# Antibody Fv design against a YCII-related domain-containing protein

Target, a YCII-related domain-containing protein: MFIVTVTYTAPLEDVEPLRPAHGDWLKQQIARRTLLVAGRQKALTGGVYLAPQMPVEDLGRLLATDPYVVGGVADHTVTEFTPHLVVPGLEALTVYE

Starting Fv, numbered sequentially along each chain (H: heavy, L: light, no prefix for target residues): VH: EVQLVQSGAEVKKPGASVKVSCKASGYTFTDHDIHWVRQAPGQGLEWIGGIIFSLDKTVYRRKFQGRVTMTADTSTSTVYMELSSLRSEDTAVYYCARQIEPFAFDVWGQGTLVTVSS VL: DVQVTQSPSSLSASVGDRVTITCRSSQSTLDKIRQLFLSWYLHKPGKAPQLLIYEAKKRASGVPDRFSGSGSGTDFTLTISSLQPEDFATYYCMQSYYSRGTFGQGTKVEIK

The two are predicted to dock like this:
């Protein structure tokens, strides 16, 4: 699985015009299950995505379509991890292959 | 044939502005983002910024923010780069370049020499 | 800002030589994503730059198979297996991240 940390690189007034396109993009990724969770950081410094296991190259191509990074107002950092433990009800996050 | 054709060489004084044009042909103009790259004498290639058609937005390298404006005219398939408050250090050949996925520049304009001298 | 460092800055070689040029990227991301956004260019004086390699390893259309790209971690290599007279030029890598790019300083390949 992947944690994607989104950090704004522009003032919030430059980010806000892209928010509708970014919101639509997030809804699309949630509907497709290419992102599992997306949220805004409380300090208003960016956001966080949780992505399921996929080929790393596919994640890279997906993230390249994020309106915030395409529009040049944010950067991504990506951490890959293996989910060893999940709460009951989230067993689908553990991928055996 | 995919081509990017740029406007001719320019000579400017310090403090002036320059506007370089880049006309695209041979493909659907808005299918590919357009970027600008320069090379000063004796220096390497330097990315300046680009136009993102899908978002109707521009992105600029930080050092050019506030001095560069990139625009497009879709009716003529032409992009423009305007650089203001020119300095002698802005003397360079300026290239436009077409982006392909995921990110590389496959087609380049012929270059436009901009000379800034007193 | 991303730092992109090429080495060597210049080299001298003869026709038929194997030439290698290295590029190091400080782009903070997973190795497989870093290579996805790495490209190589050839530039001759008075001419436009020419794309050679994209996605670290893929040859652009019309580029001879003597040009190859490889990469591991933060280090990427352009190899010319047998240098031809037309290959004397300056070579640049570019690390991009979505809508932005950073070129290396360049490597000048000169005739011996």
């Amino acid at each position: 699985m992947f944690i994607v940390t989104v950090t704004y690189t522009a003032p919030l007034e430059d980010v806000e015009p892209l928010r509708p396109a970014h919101g639509d993009w997030l809804k699309q990724q949630i509907a497709r299950r290419t992102l599992l969770v997306a949220g805004r950081q409380k300090a208003l410094t960016g956001g966080v995505y949780l992505a399921p296991q996929m080929p790393v190259e596919d994640l890279g191509r997906l993230l390249a379509t994020d309106p915030y990074v395409v529009g040049g107002v944010a950067d991504h950092t990506v951490t890959e991890f293996t989910p060893h433990l999940v709460v009951p009800g989230l067993e689908a996050l553990t991928v055996y292959e | 044939e995919v081509q990017l054709v740029q406007s001719g060489a320019e000579v400017k004084k310090p403090g002036a502005s320059v506007k370089v044009s880049c006309k695209a042909s041979g493909y659907t103009f808005t299918d590919h983002d357009i970027h600008w790259v320069r090379q000063a004498p004796g220096q390497g290639l330097e990315w300046i910024g680009g136009i993102i058609f899908s978002l109707d937005k521009t992105v600029y390298r930080r050092k050019f923010q506030g001095r560069v404006t990139m625009t497009a005219d879709t009716s003529t398939s032409t992009v423009y780069m305007e650089l203001s408050s020119l300095r002698s250090e802005d003397t360079a050949v300026y290239y436009c370049a077409r982006q392909i996925e995921p990110f590389a520049f496959d087609v380049w304009g012929q270059g436009t020499l901009v000379t800034v001298s007193s | 800002d991303v730092q992109v460092t090429q080495s060597p800055s210049s080299l001298s070689a003869s026709v038929g030589d194997r030439v290698t040029i290295t590029c190091r990227s400080s782009q903070s991301t997973l190795d497989k994503i870093r290579q996805l956004f790495l490209s190589w260019y050839l530039h001759k004086p008075g001419k436009a730059p020419q794309l050679l390699i994209y996605e670290a390893k893929k040859r652009a259309s019309g580029v001879p198979d003597r040009f190859s790209g490889s990469g591991s971690g933060t280090d990427f290599t352009l190899t010319i297996s047998s240098l031809q007279p037309e290959d004397f030029a300056t070579y640049y890598c570019m690390q991009s991240y979505y809508s932005r790019g950073t070129f290396g300083q360049g490597t000048k390949v000169e005739i011996k």

All structures and outcomes here are computed predictions, not measurements, and real binding may differ.

## The heavy-chain loops

The first candidate is H:K57I, and the model says it leaves the interface about as strong as before. H:Lys57, in CDR-H2, rests against target Leu18. Isoleucine keeps that contact and also reaches Gly71. The hydrocarbon stretch of lysine probably already supplies what Leu18 needs. The starting design remains the template, the design on which the next swap is made.

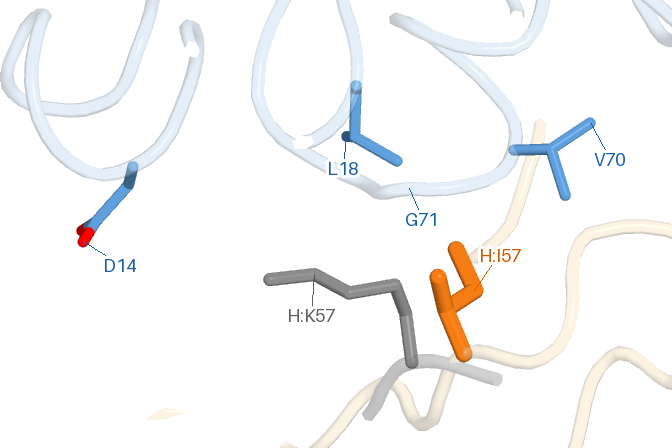
H:K57I beside target Asp14, Leu18, Val70 and Gly71, with the old side chain gray, the new one orange and target residues blue. Here and below, any dashes link polar atoms that lie close in one sampled model; the text counts only contacts that most of the models share.

With H:D33N, predicted binding goes up. Neither aspartate nor asparagine at this CDR-H1 position holds a steady contact with the target, and elsewhere H:Ile52 eases away from Val70. The swap removes a negative charge while keeping nearly the same shape, but the contacts do not explain the gain. This candidate becomes the template.

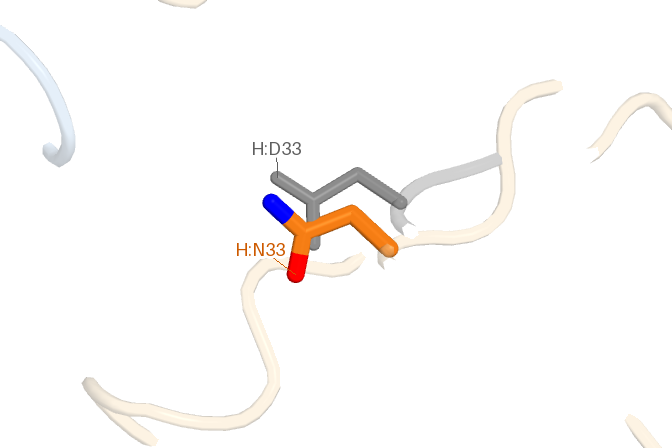
H:D33N, with no target residue near enough to be drawn.

## CDR-L1 and CDR-H2

The modelled grip of the L:L30E variant on the target loosens. L:Leu30, in CDR-L1, sits against a hydrophobic patch formed by target Phe2, Val56 and Val78. With glutamate, the model cannot place the antibody with confidence. A likely reason is that a carboxylate gives up water to enter this patch and finds no polar partner among those side chains. The template keeps leucine.

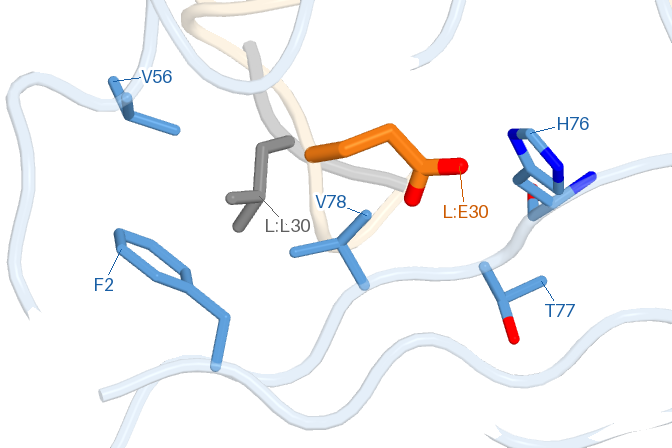
L:L30E with target Phe2, Val56, His76, Thr77 and Val78.

The model says H:I52F greatly weakens the interface. In the template, H:Ile52 of CDR-H2 only grazes Val70, and the phenylalanine variant has no reliable docking arrangement. A light contact need not mean spare room: the rigid ring may crowd the target or the neighbouring antibody loops. The swap is dropped.

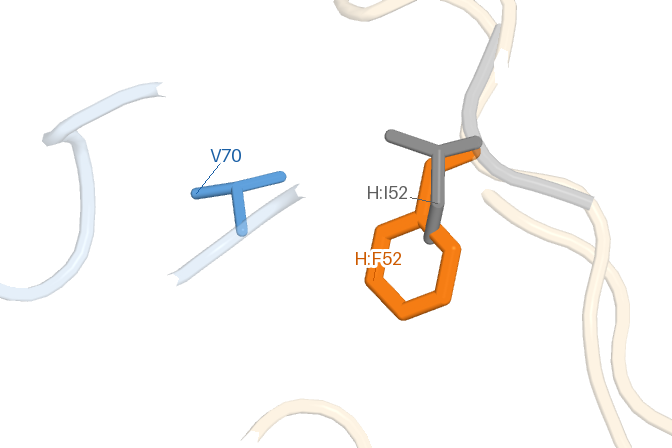
H:I52F near target Val70, with the variant laid onto the template's pose.

With L:T29S+L:L36F, predicted binding goes down sharply. Both positions lie in CDR-L1. L:Thr29 has no lasting contact with the target, whereas L:Leu36 lies along a helix at Glu57, Gly60 and Arg61. The variant's placement is too uncertain to show new contacts. Glycine leaves a shallow spot on a helix that leucine may fit better than a flat ring does, though the paired swaps cannot be separated. Neither is kept.

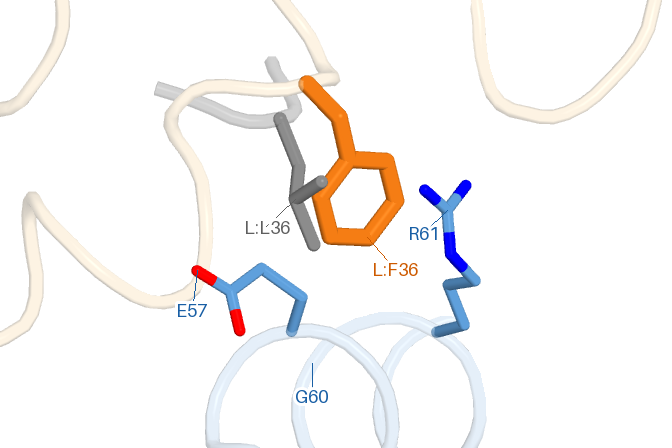
L:L36F with target Glu57, Gly60 and Arg61.

## Around the target's Gly72 loop

The predicted grip of the L:Y97N variant tightens. L:Tyr97, in CDR-L3, hydrogen-bonds to the backbone of His76 on a target strand, and the shorter asparagine bonds to neighbouring Asp75 instead. L:Arg100 also settles against Gly72, regaining a backbone hydrogen bond seen in the starting design. A compact polar side chain may suit this spot partly because it lets the rest of the loop seat better. This candidate becomes the template.

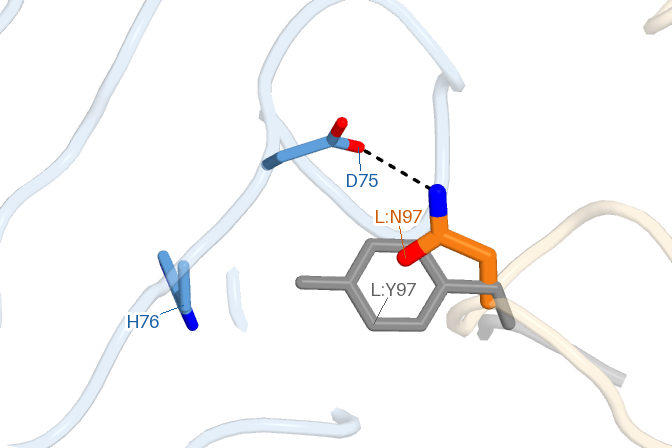
L:Y97N with target Asp75 and His76.

According to the model, H:V59A weakens the interface considerably. H:Val59, in CDR-H2, touches Gly72, and alanine has no steady contact in its place. H:Ile52 returns to Val70, but L:Tyr98 leaves Leu63 and L:Arg100 no longer lies snugly against Gly72. Valine's branched side chain seems to support the fit of both chains around this loop. The template keeps it.

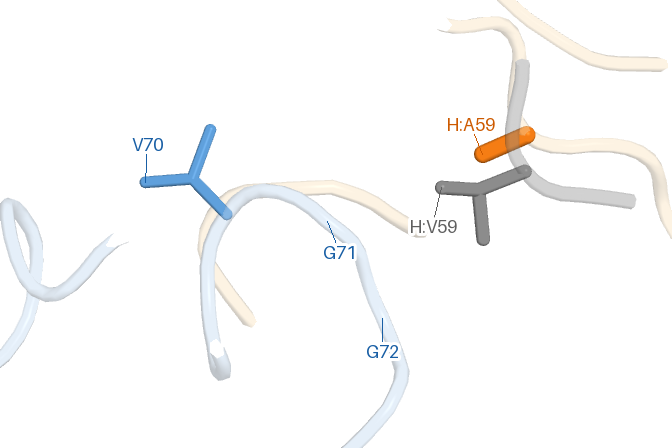
H:V59A with target Val70, Gly71 and Gly72.

With H:L55F, computed binding falls steeply. H:Leu55, in CDR-H2, nestles among the nonpolar side chains of Leu18, Pro67 and Val70. Phenylalanine keeps these partners and adds Ala21. Across the interface, however, L:Tyr98 loses His76, and L:Arg100 loses both its hydrogen bond and its close fit to Gly72. The larger ring may shift the antibody, so that a local gain comes at a wider cost. Leucine stays.

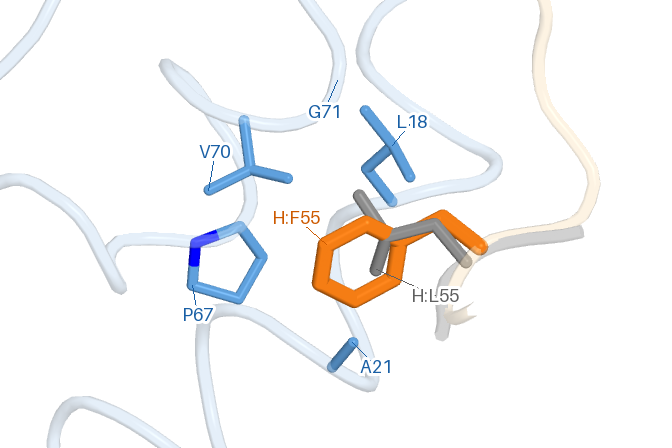
H:L55F with target Leu18, Ala21, Pro67, Val70 and Gly71.

The grip of the H:I52T+L:R100N variant is predicted to loosen. H:Thr52 makes a steadier contact with Val70 than isoleucine does. In CDR-L3, L:Asn100 retains none of arginine's hold on Gly72, and L:Tyr98 slips off His76. Asparagine is plausibly too short to reach the target backbone, although the effect of either swap alone is unknown. The template is unchanged.

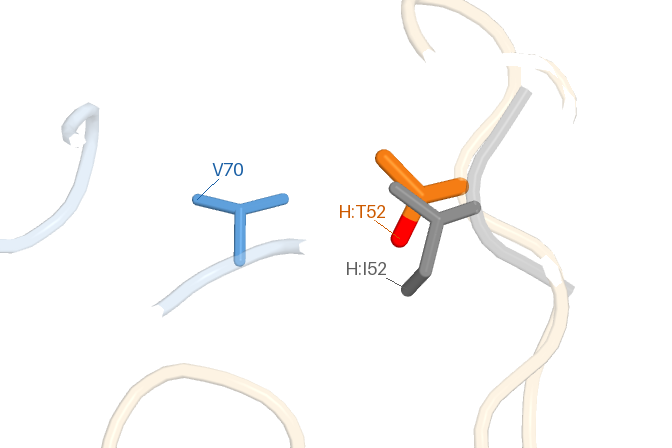
H:I52T with target Val70.

## The edges of the interface

The model says L:E55D severely weakens the interface. L:Glu55, in CDR-L2, forms a salt bridge with target Arg61, and with aspartate no dependable complex emerges. The charge is the same but the side chain is one methylene shorter, which suggests that the bridge depends on reach. Glutamate stays.

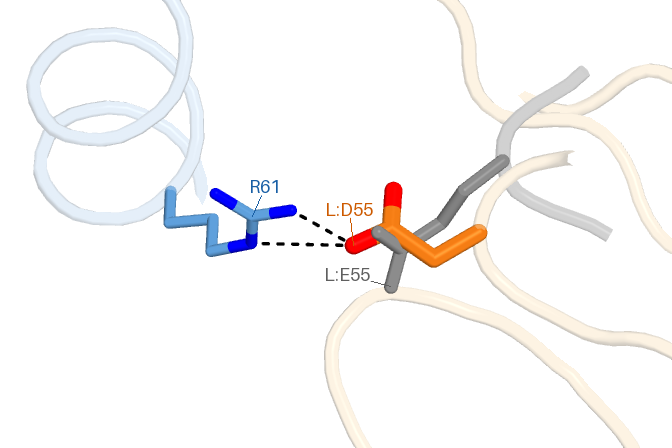
L:E55D with target Arg61.

With H:T58A+L:L38F, predicted binding goes up. Neither position, in CDR-H2 and CDR-L1 respectively, touches the target steadily before or after. Elsewhere, H:Lys57 stops resting against Gly71, L:Asn97 loses its hydrogen bond to Asp75, and L:Tyr98 leaves His76. These losses do not account for the improvement. One or both swaps may act indirectly, by changing how the loops are supported. Both enter the template.

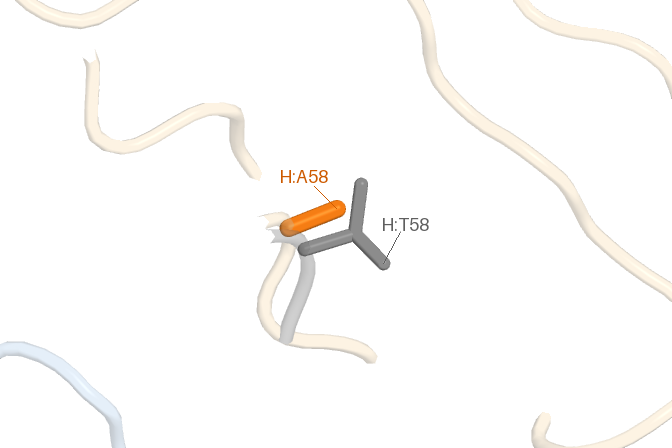
H:T58A, with no target residue within drawing distance.

## Facing the target's helices

The modelled grip of the H:I52W+H:L55E variant loosens drastically. A bulky tryptophan replaces the isoleucine that brushes Val70, and a charged glutamate replaces the leucine among Leu18, Pro67 and Val70. The model finds no convincing way to dock the result. Crowding and a charge on a nonpolar surface are both plausible causes. Neither swap is carried forward.

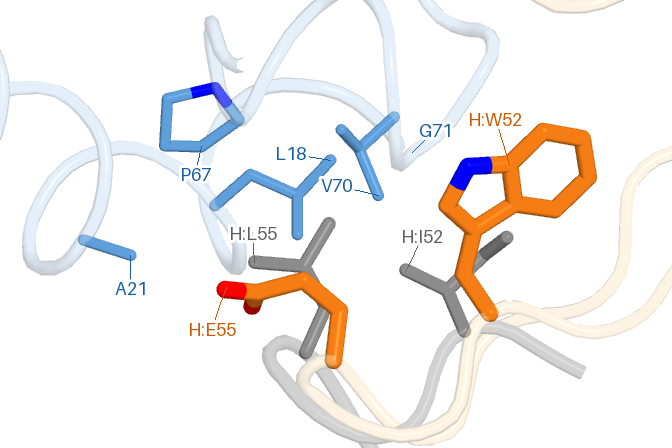
H:I52W+H:L55E with target Leu18, Ala21, Pro67, Val70 and Gly71.

The model says L:K32E+L:L36F greatly weakens the interface. In the template's CDR-L1, L:Lys32 leans on Val56 while L:Leu36 covers Glu57, Gly60 and Arg61. The variant cannot be positioned reliably. The new glutamate could be repelled by nearby Glu57 and Glu80, but L:L36F is shared with an earlier unfavorable pair and might be enough by itself. The template stands.

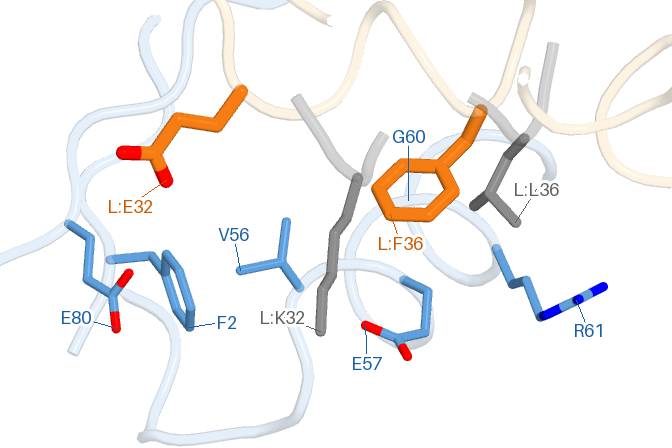
L:K32E+L:L36F with target Phe2, Val56, Glu57, Gly60, Arg61 and Glu80.

With H:L55Y, expected binding goes far down. Like phenylalanine, tyrosine keeps leucine's contacts with Leu18, Pro67 and Val70 and adds Ala21. H:Lys57 also settles back against Gly71. No contact is lost this time, so the contacts alone do not explain the drop. Since both aromatic swaps fare badly, the site probably prefers leucine's smaller, branched shape, which the template retains.

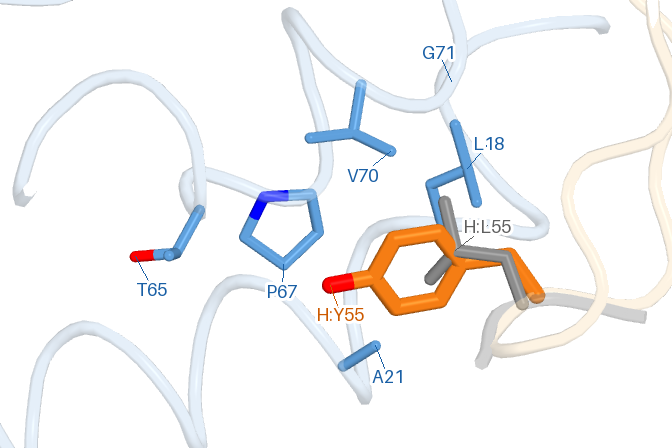
H:L55Y with target Leu18, Ala21, Thr65, Pro67, Val70 and Gly71.

## The light chain's hydrophobic contacts

The predicted grip of the L:L30M variant loosens a great deal. Where leucine spans Phe2, Val56 and Val78, methionine holds only Val78. L:Ile33 gains a contact with Val78, while L:Tyr98 loses Leu63. Hydrophobicity alone appears insufficient, as the flexible, unbranched side chain does not cover the patch. The swap is dropped.

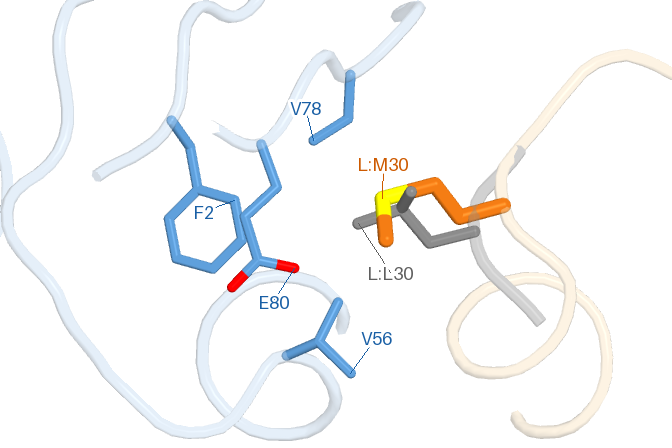
L:L30M with target Phe2, Val56, Val78 and Glu80.

The model says L:L30V weakens the interface. Valine also keeps only Val78, again joined there by L:Ile33. It is branched but shorter than leucine, and seems unable to reach Phe2 and Val56. Taken with glutamate and methionine, this points to a need for leucine's length and shape as well as its nonpolar character. The template is unchanged.

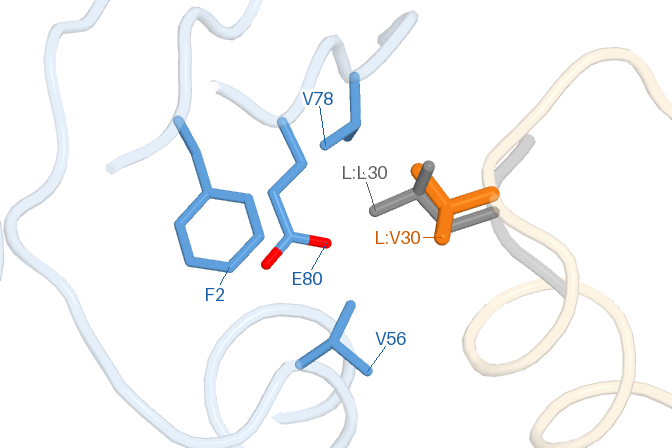
L:L30V with target Phe2, Val56, Val78 and Glu80.

With L:L36F+L:Y98F, predicted binding goes down sharply. In the template, L:Leu36 lies over Glu57, Gly60 and Arg61, and L:Tyr98 of CDR-L3 rests on Leu63, Ala64 and Val69. The variant yields no trustworthy placement. Every candidate containing L:L36F behaves this way, which makes that swap the main suspect, though it is never tested alone. Whether the tyrosine hydroxyl matters remains open. Neither swap is kept.

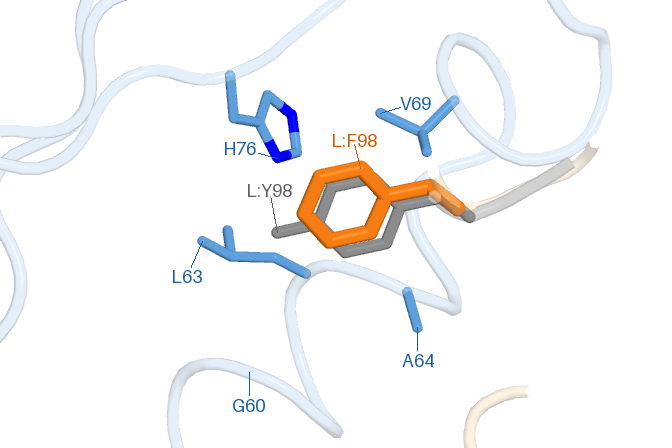
L:Y98F with target Gly60, Leu63, Ala64, Val69 and His76.

## The whole interface

The best design overall carries H:D33N+H:T58A+L:L38F+L:Y97N. It is predicted to bind far better than the starting Fv, with moderate confidence in the modelled interface.

Final sequence: VH: EVQLVQSGAEVKKPGASVKVSCKASGYTFTDHNIHWVRQAPGQGLEWIGGIIFSLDKAVYRRKFQGRVTMTADTSTSTVYMELSSLRSEDTAVYYCARQIEPFAFDVWGQGTLVTVSS VL: DVQVTQSPSSLSASVGDRVTITCRSSQSTLDKIRQLFFSWYLHKPGKAPQLLIYEAKKRASGVPDRFSGSGSGTDFTLTISSLQPEDFATYYCMQSNYSRGTFGQGTKVEIK

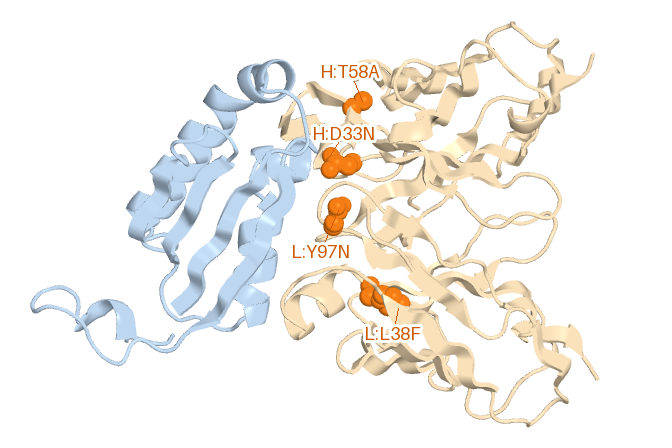
The whole final complex, with the target pale blue, the binder pale orange and side chains that differ from the start as orange spheres.

The predictions favor medium-sized, branched hydrophobic side chains at the main nonpolar contacts: H:Leu55 against Leu18, Pro67 and Val70, H:Val59 against Gly71 and Gly72, and L:Leu30 across Phe2, Val56 and Val78. L:Leu36 over Gly60 probably belongs with them. L:Lys32, L:Ile33 and the rings of L:Phe37 and L:Tyr98 cover more of the helical surface from Val56 to Val69, though none is varied alone.

Among polar contacts, the predictions favor side chains with enough reach: L:Glu55 for the salt bridge to Arg61 and, less certainly, L:Arg100 for the backbone of Gly72. L:Ser99 and H:Lys57 add hydrogen bonds to the backbones of Val69 and Gly71, although isoleucine does about as well as that lysine in the starting design.

The modelled gains come from a smaller polar residue, L:Asn97, and from positions without steady target contact, namely H:Asn33 and the pair H:Ala58 and L:Phe38. The predictions argue against aromatic rings in place of H:Ile52, H:Leu55 and probably L:Leu36, against shortening H:Val59 or L:Glu55, and against a charge or a different shape at L:Leu30.